User: The target is Spore-associated protein A from Streptomyces: MKSTRRTVTTAAALAALALSGTLAATAPASAATPTQYNGACGAGYDVIRATPIRSSQSTVAATTFVTFNSIAGKVCAVTVRTTPGARVFMEVTLDTWPYSSGEAREAGSFTSYAGPVYKDVPDDGQCLTWSGSIDVYYNSENGNCT

The starting binder is an antibody Fv: VH: QVQLQESGPGLVKPSETLSLTCTVSGFEITDGKWHWVRQAPGKGLEWLGVILYTGITFYNTPFTSRLTISVDTSKNQFSLKLSSVTAADTAVYYCARARDGAFDHWGQGTLVTVSS VL: EIVLTQSPDFQSVTPKEKVTITCRASQSVGKNLHWYQQKPDQSPKLLIKHAIRLESGIPSRFSGSGSGTDFTLTINSLEAEDAATYYCQQSLSYPTTFGQGTKLEIK

The two are predicted to dock like this:
Amino acid sequence: MKSTRRTVTTAAALAALALSGTLAATAPASAATPTQYNGACGAGYDVIRATPIRSSQSTVAATTFVTFNSIAGKVCAVTVRTTPGARVFMEVTLDTWPYSSGEAREAGSFTSYAGPVYKDVPDDGQCLTWSGSIDVYYNSENGNCT
Amino acid sequence: QVQLQESGPGLVKPSETLSLTCTVSGFEITDGKWHWVRQAPGKGLEWLGVILYTGITFYNTPFTSRLTISVDTSKNQFSLKLSSVTAADTAVYYCARARDGAFDHWGQGTLVTVSS
Amino acid sequence: EIVLTQSPDFQSVTPKEKVTITCRASQSVGKNLHWYQQKPDQSPKLLIKHAIRLESGIPSRFSGSGSGTDFTLTINSLEAEDAATYYCQQSLSYPTTFGQGTKLEIK
């Protein structure tokens, strides 16, 4: 397999480990359900959408997050694996619709996430479209029209 | 130019194994998810299974005991084997590429007839 | 398994008329619904992906709408070359499935 591994995930995936004094990050309930956004889009980007990728009715294998930075005027997407592990195919895409502004995409063999990828906030009358994959599984969505 | 092309025998005897290869050109096998779909004469489309370049697969439920999909990345090809065929397996077989779940490229299809 | 049911199975239509084909999913597929055109003795051709996104090179008389369980393919002004069988396909859940098809013929 000739795929790039992302090693930065340890710091981002377990951001709750930042300081022992925060306590809030130790919640046992965080082990139960949805993938948490890992911060990979950077400072100033806040999550606006989360699109789960399911490997079964009851299992979310990864989640594609769309984030927005109002100061930078940009949107960003990442696909984050629910449980990091051995390298697996992952993908994230982000574009505009009905007229593409050039698909932003990252795909490869990763341990924890694909992306970040960025687009400028779309012009009036346009929407965002985004997708993600893990192994053969995927999901996509449209939204956030102006 | 054709970017996906099915090849293999057009006639297979009952109880034997149907074997097809899809040759991919213009794309790398690492760029997409690779599917087999078939269509019996006069019928609708039936999905068989998918393979990723890593070798990971998913097969449609009726075929899990008879179907094998494989990939050869060095040849930019993926293949289908369907064992223990009967007349019900007579169909046009298509290979296809999926991006984001949609089949955006299809082979021309090849008719495979199962006949004694 | 997610079952896709198209309606109608068959429709005879006059050129220039508006044609509507529906696809209903047995459970929500979000926007993961795609439409294909298949002419006799040809491979299927992708028309619309993700419910509403027209594929490059497809005439603008084709459009898609819907989300969740109810989807529509519309041909706003039918042309003779649009005589074909149309399929919907969901890609949210394996096994990926197709509708049974809708055949359009020209009167």

Where do they meet?

Model: Mostly on the target's strands. Heavy-chain loops cover Phe89, Val136 and a charged patch of Glu91, Glu103 and Arg105, while light-chain loops meet Trp97 and the stretch from Val136 to Ser140. Numbering is sequential along each chain. All structures and binding outcomes here are computed, not measured.

User: Call the best design so far the parent. What does heavy-chain T54V in CDR-H2 do to it?

Model: Predicted binding is greatly reduced. Heavy-chain Thr54 has no stable target contact, and the variant cannot be placed reliably. Valine swaps a hydroxyl for a methyl, but the contacts do not explain the loss.

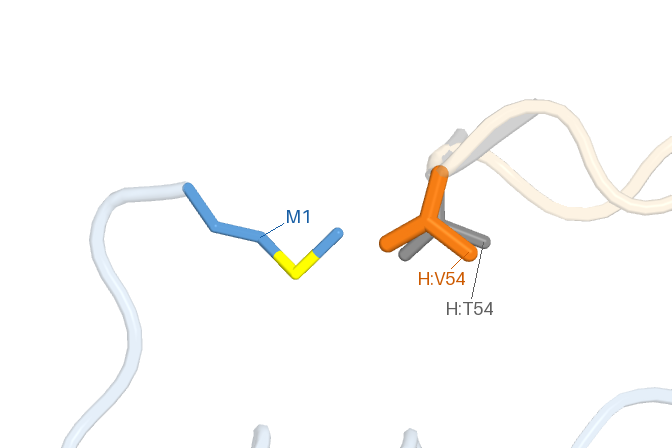
Heavy-chain T54V is overlaid on the parent's pose near target Met1, with the old side chain gray, the new orange and the target blue. In every panel, a dashed line is a polar contact in that particular model; the discussion ignores those that don't recur across predictions.

User: And heavy-chain I56L, in the same loop?

Model: It underperforms in silico. Heavy-chain Ile56 only grazes target Asp135 and Val136. Leucine is similarly hydrophobic, so its different branching may matter, though there is no dependable pose to check.

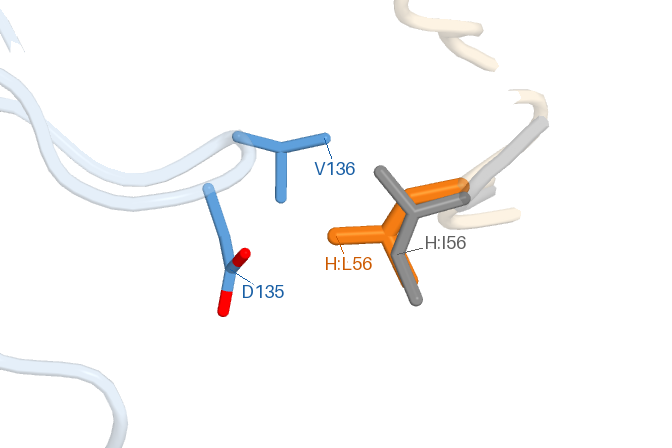
Heavy-chain I56L is shown with target Asp135 and Val136.

User: What about heavy-chain R99N in CDR-H3?

Model: The modelled interaction gets much weaker. Heavy-chain Arg99 forms a salt bridge with target Glu103 and lies against target Arg105 despite their like charges. Asparagine is shorter and neutral, but with the pose uncertain, the loss cannot be pinned on that bridge.

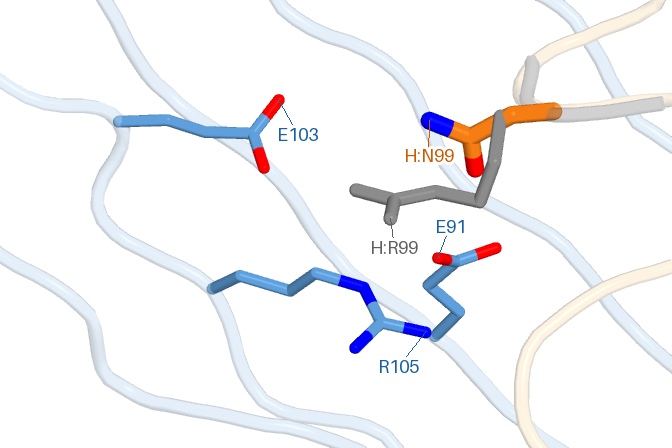
Heavy-chain R99N is overlaid on the parent's pose beside target Glu91, Glu103 and Arg105.

User: How does heavy-chain K33R in CDR-H1 fare?

Model: It is predicted to be deleterious. Heavy-chain Lys33 pairs with target Glu91, hydrogen-bonds to Ser133 and rests on Val136. Arginine keeps the charge yet yields no settled pose, so charge alone seems insufficient.

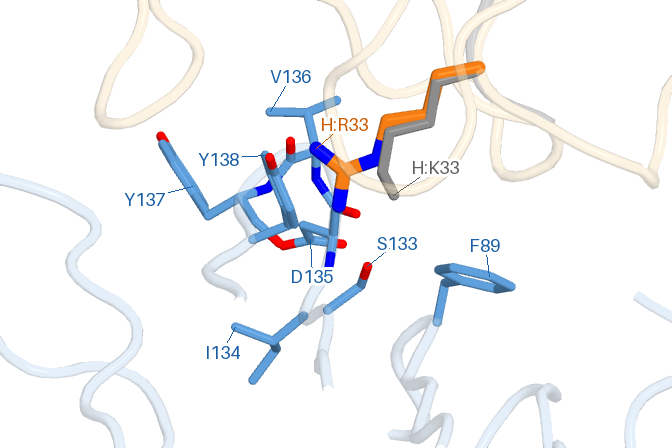
Heavy-chain K33R is overlaid on the parent's pose near target Phe89 and Ser133 through Tyr138.

User: What happens with light-chain N32F in CDR-L1?

Model: Predicted binding is sharply reduced. Light-chain Asn32 hydrogen-bonds to target Asn139 and Ser140, including the latter's backbone. The variant's placement is unresolved, but phenylalanine cannot make those bonds and may crowd this polar spot.

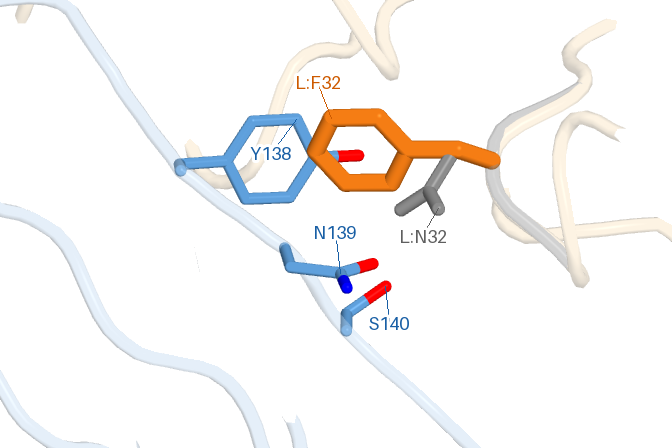
Light-chain N32F is overlaid on the parent's pose beside target Tyr138, Asn139 and Ser140.

User: And heavy-chain T54Y?

Model: It underperforms by a wide margin in silico, with no trustworthy pose, so the start remains the parent. Both a similar-sized and a bulky replacement are costly, suggesting that heavy-chain Thr54, without steadily touching the target, may support its loop's shape.

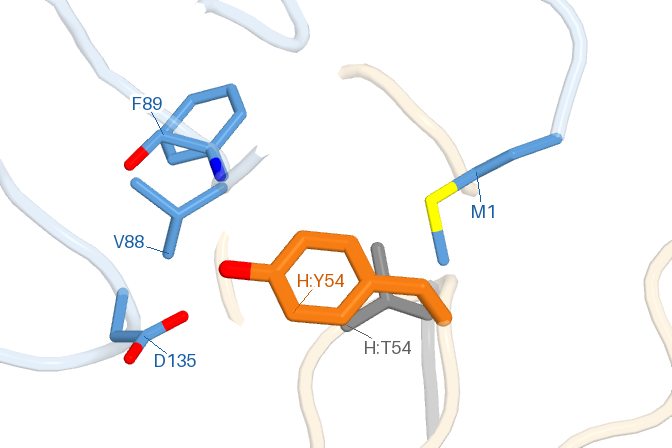
Heavy-chain T54Y is overlaid on the parent's pose near target Val88, Phe89 and Asp135.

User: What does heavy-chain F58E in CDR-H2 do?

Model: Predicted binding is improved, and this variant becomes the parent. Heavy-chain Phe58 merely brushes target Val136 and Tyr137, whereas glutamate lies against Tyr137 and hydrogen-bonds to it. An acceptor for the tyrosine's hydroxyl probably suits this spot better than a loosely held ring.

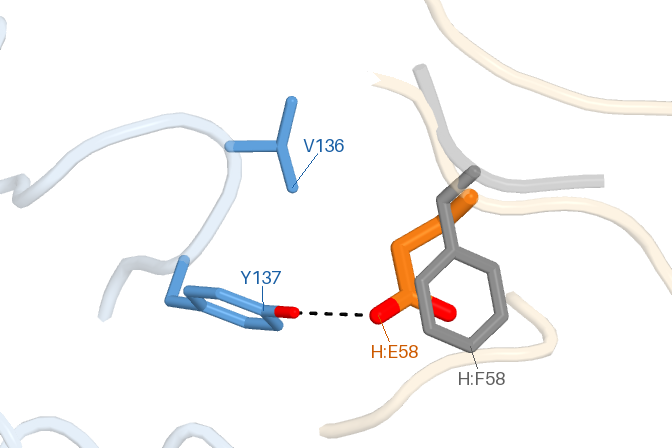
Heavy-chain F58E is shown with target Val136 and Tyr137.

User: How about light-chain K31D in CDR-L1?

Model: The modelled interaction gets much stronger, and the mutation is carried forward. Light-chain Lys31 rests on target Asn142; aspartate touches both Glu141 and Asn142 and hydrogen-bonds to the Asn142 backbone.

The pose also shifts. Light-chain His50 gains a backbone hydrogen bond with target Asn142, light-chain Ile52 settles against that residue, and heavy-chain Asp100 against target Ser131. Light-chain Arg53 loses a salt bridge to target Asp95. A shorter side chain may permit this new seating.

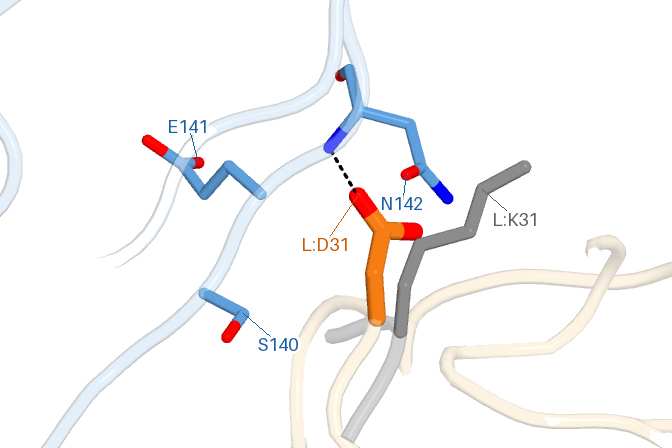
Light-chain K31D is shown with target Ser140, Glu141 and Asn142.

User: What about a step combining light-chain S91T and L92S in CDR-L3?

Model: Predicted binding is essentially unchanged, so the parent stays. Light-chain Thr91 sits against target Tyr138 as serine does. Light-chain Leu92 only skims target Tyr138 and Asn139, so there is probably little to lose when serine makes no lasting contact.

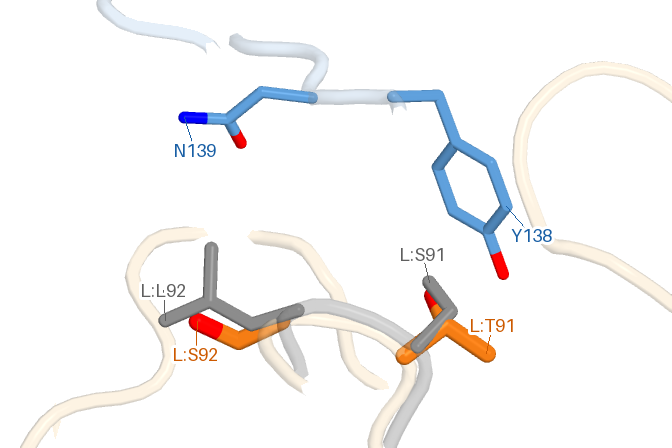
Light-chain S91T and L92S are shown with target Tyr138 and Asn139.

User: And light-chain D31S?

Model: It is predicted to be neutral, and light-chain Asp31 is retained. Serine gives up the backbone hydrogen bond and only grazes target Ser140, Glu141 and Asn142. The earlier gain may therefore owe more to removing lysine than to aspartate's own contacts.

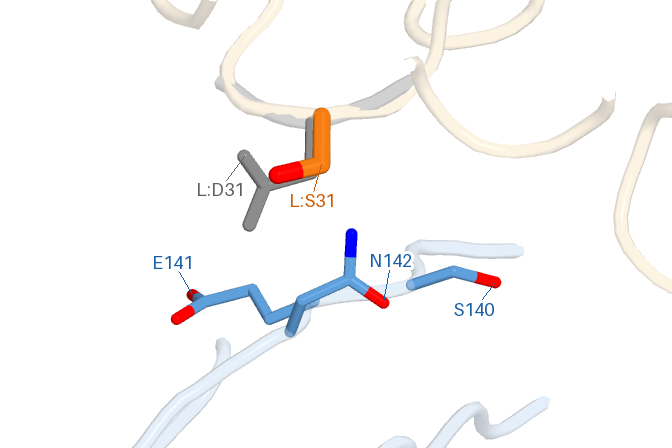
Light-chain D31S is shown with target Ser140, Glu141 and Asn142.

User: How do heavy-chain I56S and light-chain S93L fare together?

Model: The pair outperforms the parent in silico, and both mutations are kept. Heavy-chain Ile56, which in this parent rests against target Asp135 and Val136, gives way to a serine that hydrogen-bonds to Asp135. In CDR-L3, light-chain Ser93 has no regular partner, while the larger leucine reaches target Arg54, Ser56 and Gln57.

The pose shifts, adding hydrogen bonds from light-chain Gln27 to target Gln57 and light-chain Arg53 to target Asn142. A polar partner for the aspartate and broader packing could both help, but neither mutation is tested alone.

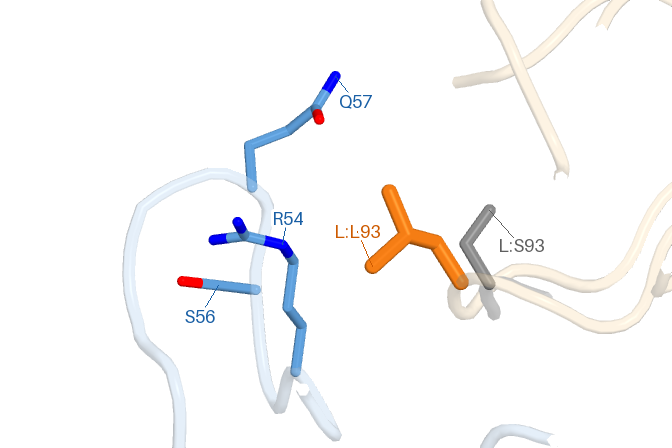
Light-chain S93L is shown with target Arg54, Ser56 and Gln57.

User: What about heavy-chain K33F with heavy-chain D100H in CDR-H3?

Model: The modelled interaction stays about as strong, and neither is adopted. Heavy-chain Phe33 loses lysine's hydrogen bond to target Ser133, keeps contact with Val136 and Tyr138, and adds Phe89. Heavy-chain His100 preserves aspartate's hydrogen bond to target Ser131.

Light-chain Tyr94 gains contact with target Tyr138 as light-chain Ser91 loses it. Heavy-chain Val50 leaves target Val136, and light-chain Leu93 leaves target Ser56. These gains and losses may cancel.

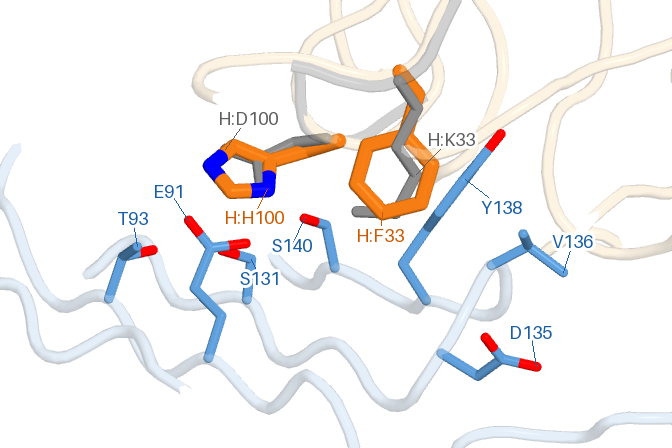
Heavy-chain K33F and D100H are shown with target residues including Glu91, Ser131, Val136 and Tyr138.

User: What does heavy-chain Y53W in CDR-H2 do?

Model: Predicted binding is about the same, leaving the parent in place. Heavy-chain Tyr53 lies against target Phe89, while tryptophan only brushes Phe89 and Ser109. The larger ring seems to add no useful packing.

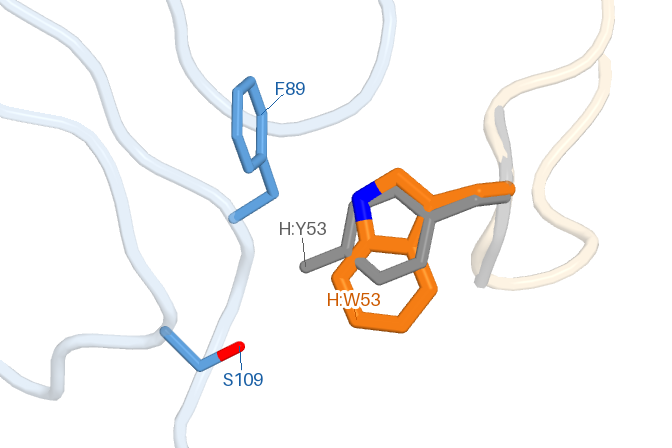
Heavy-chain Y53W is shown with target Phe89 and Ser109.

User: And heavy-chain R99P?

Model: This mutation is predicted to be neutral and is not kept. Proline gives up arginine's contacts with target Glu103 and Arg105 and scarcely reaches Glu91. The salt bridge thus looks dispensable here, perhaps because repulsion from Arg105 disappears too. Asparagine's large penalty may reflect loop shape or its different parent; the contacts do not settle it.

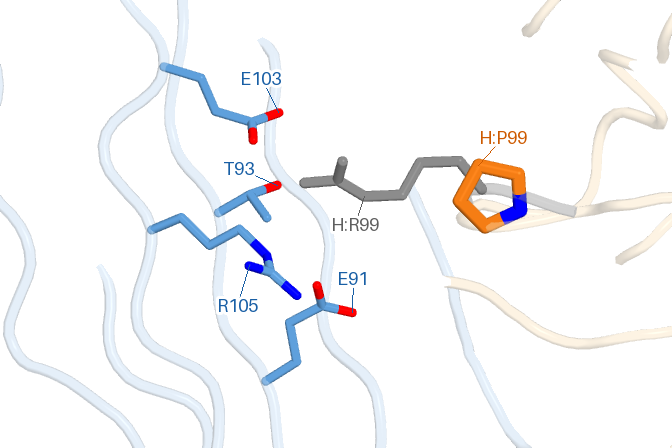
Heavy-chain R99P is shown with target Glu91, Thr93, Glu103 and Arg105.

User: How does heavy-chain D100Q fare?

Model: It roughly matches the parent in silico, so the parent stands. Glutamine keeps the hydrogen bond to target Ser131, adds others to Thr93 and Glu103, and removes a negative charge near Glu91 and Glu103. That looks favorable, so the contacts leave the lack of gain unexplained.

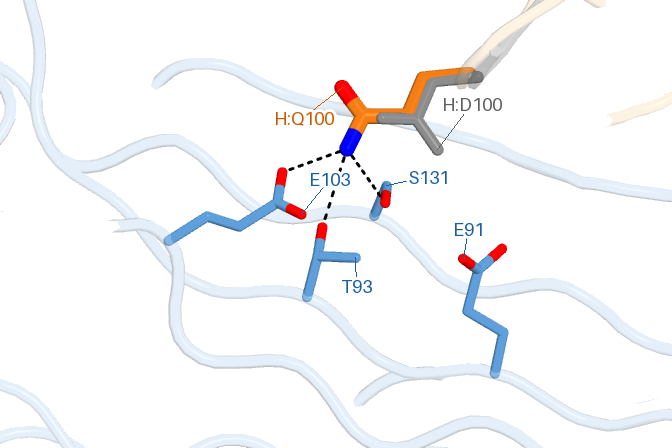
Heavy-chain D100Q is shown with target Glu91, Thr93, Glu103 and Ser131.

User: Which design is best overall?

Model: The one carrying heavy-chain I56S and F58E with light-chain K31D and S93L. Its predicted binding is greatly improved over the start, and its interface is confidently modelled.

Its sequence is: VH: QVQLQESGPGLVKPSETLSLTCTVSGFEITDGKWHWVRQAPGKGLEWLGVILYTGSTEYNTPFTSRLTISVDTSKNQFSLKLSSVTAADTAVYYCARARDGAFDHWGQGTLVTVSS VL: EIVLTQSPDFQSVTPKEKVTITCRASQSVGDNLHWYQQKPDQSPKLLIKHAIRLESGIPSRFSGSGSGTDFTLTINSLEAEDAATYYCQQSLLYPTTFGQGTKLEIK

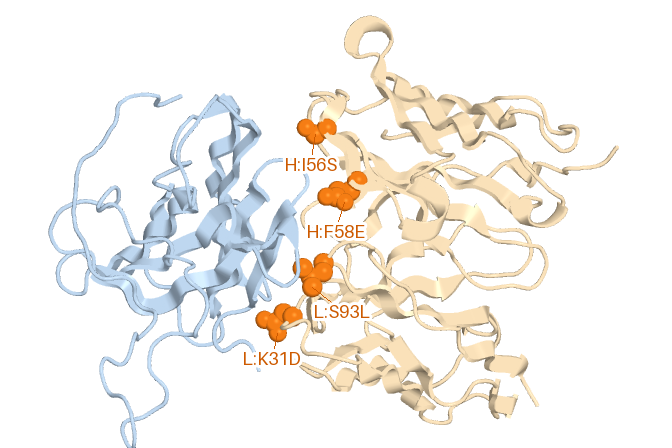
The whole final complex shows the target in pale blue and the binder in pale orange, with side chains that differ from the start as orange spheres.

User: What does this target want from a binder?

Model: The predictions favor hydrogen-bonding partners along target Asp135 to Asn142: heavy-chain Glu58 for Tyr137, light-chain Asn32 for Asn139 and Ser140, and a short polar residue, aspartate or serine, at light-chain position 31 beside Asn142. They also favor heavy-chain Ser56 and light-chain Leu93 as a pair.

Hydrophobic and aromatic side chains supply the surrounding modelled packing: heavy-chain Leu52 and Tyr53 on target Phe89, light-chain Tyr94 on target Val136 and Tyr137, and light-chain Ile52 on target Trp97. Heavy-chain position 100 tolerates different polar residues that bond to target Ser131.

The predictions argue for keeping heavy-chain Thr54 and avoiding light-chain Lys31 and Phe32. In the starting background they also disfavor heavy-chain Arg33, Leu56 and Asn99, so even conservative swaps can be costly.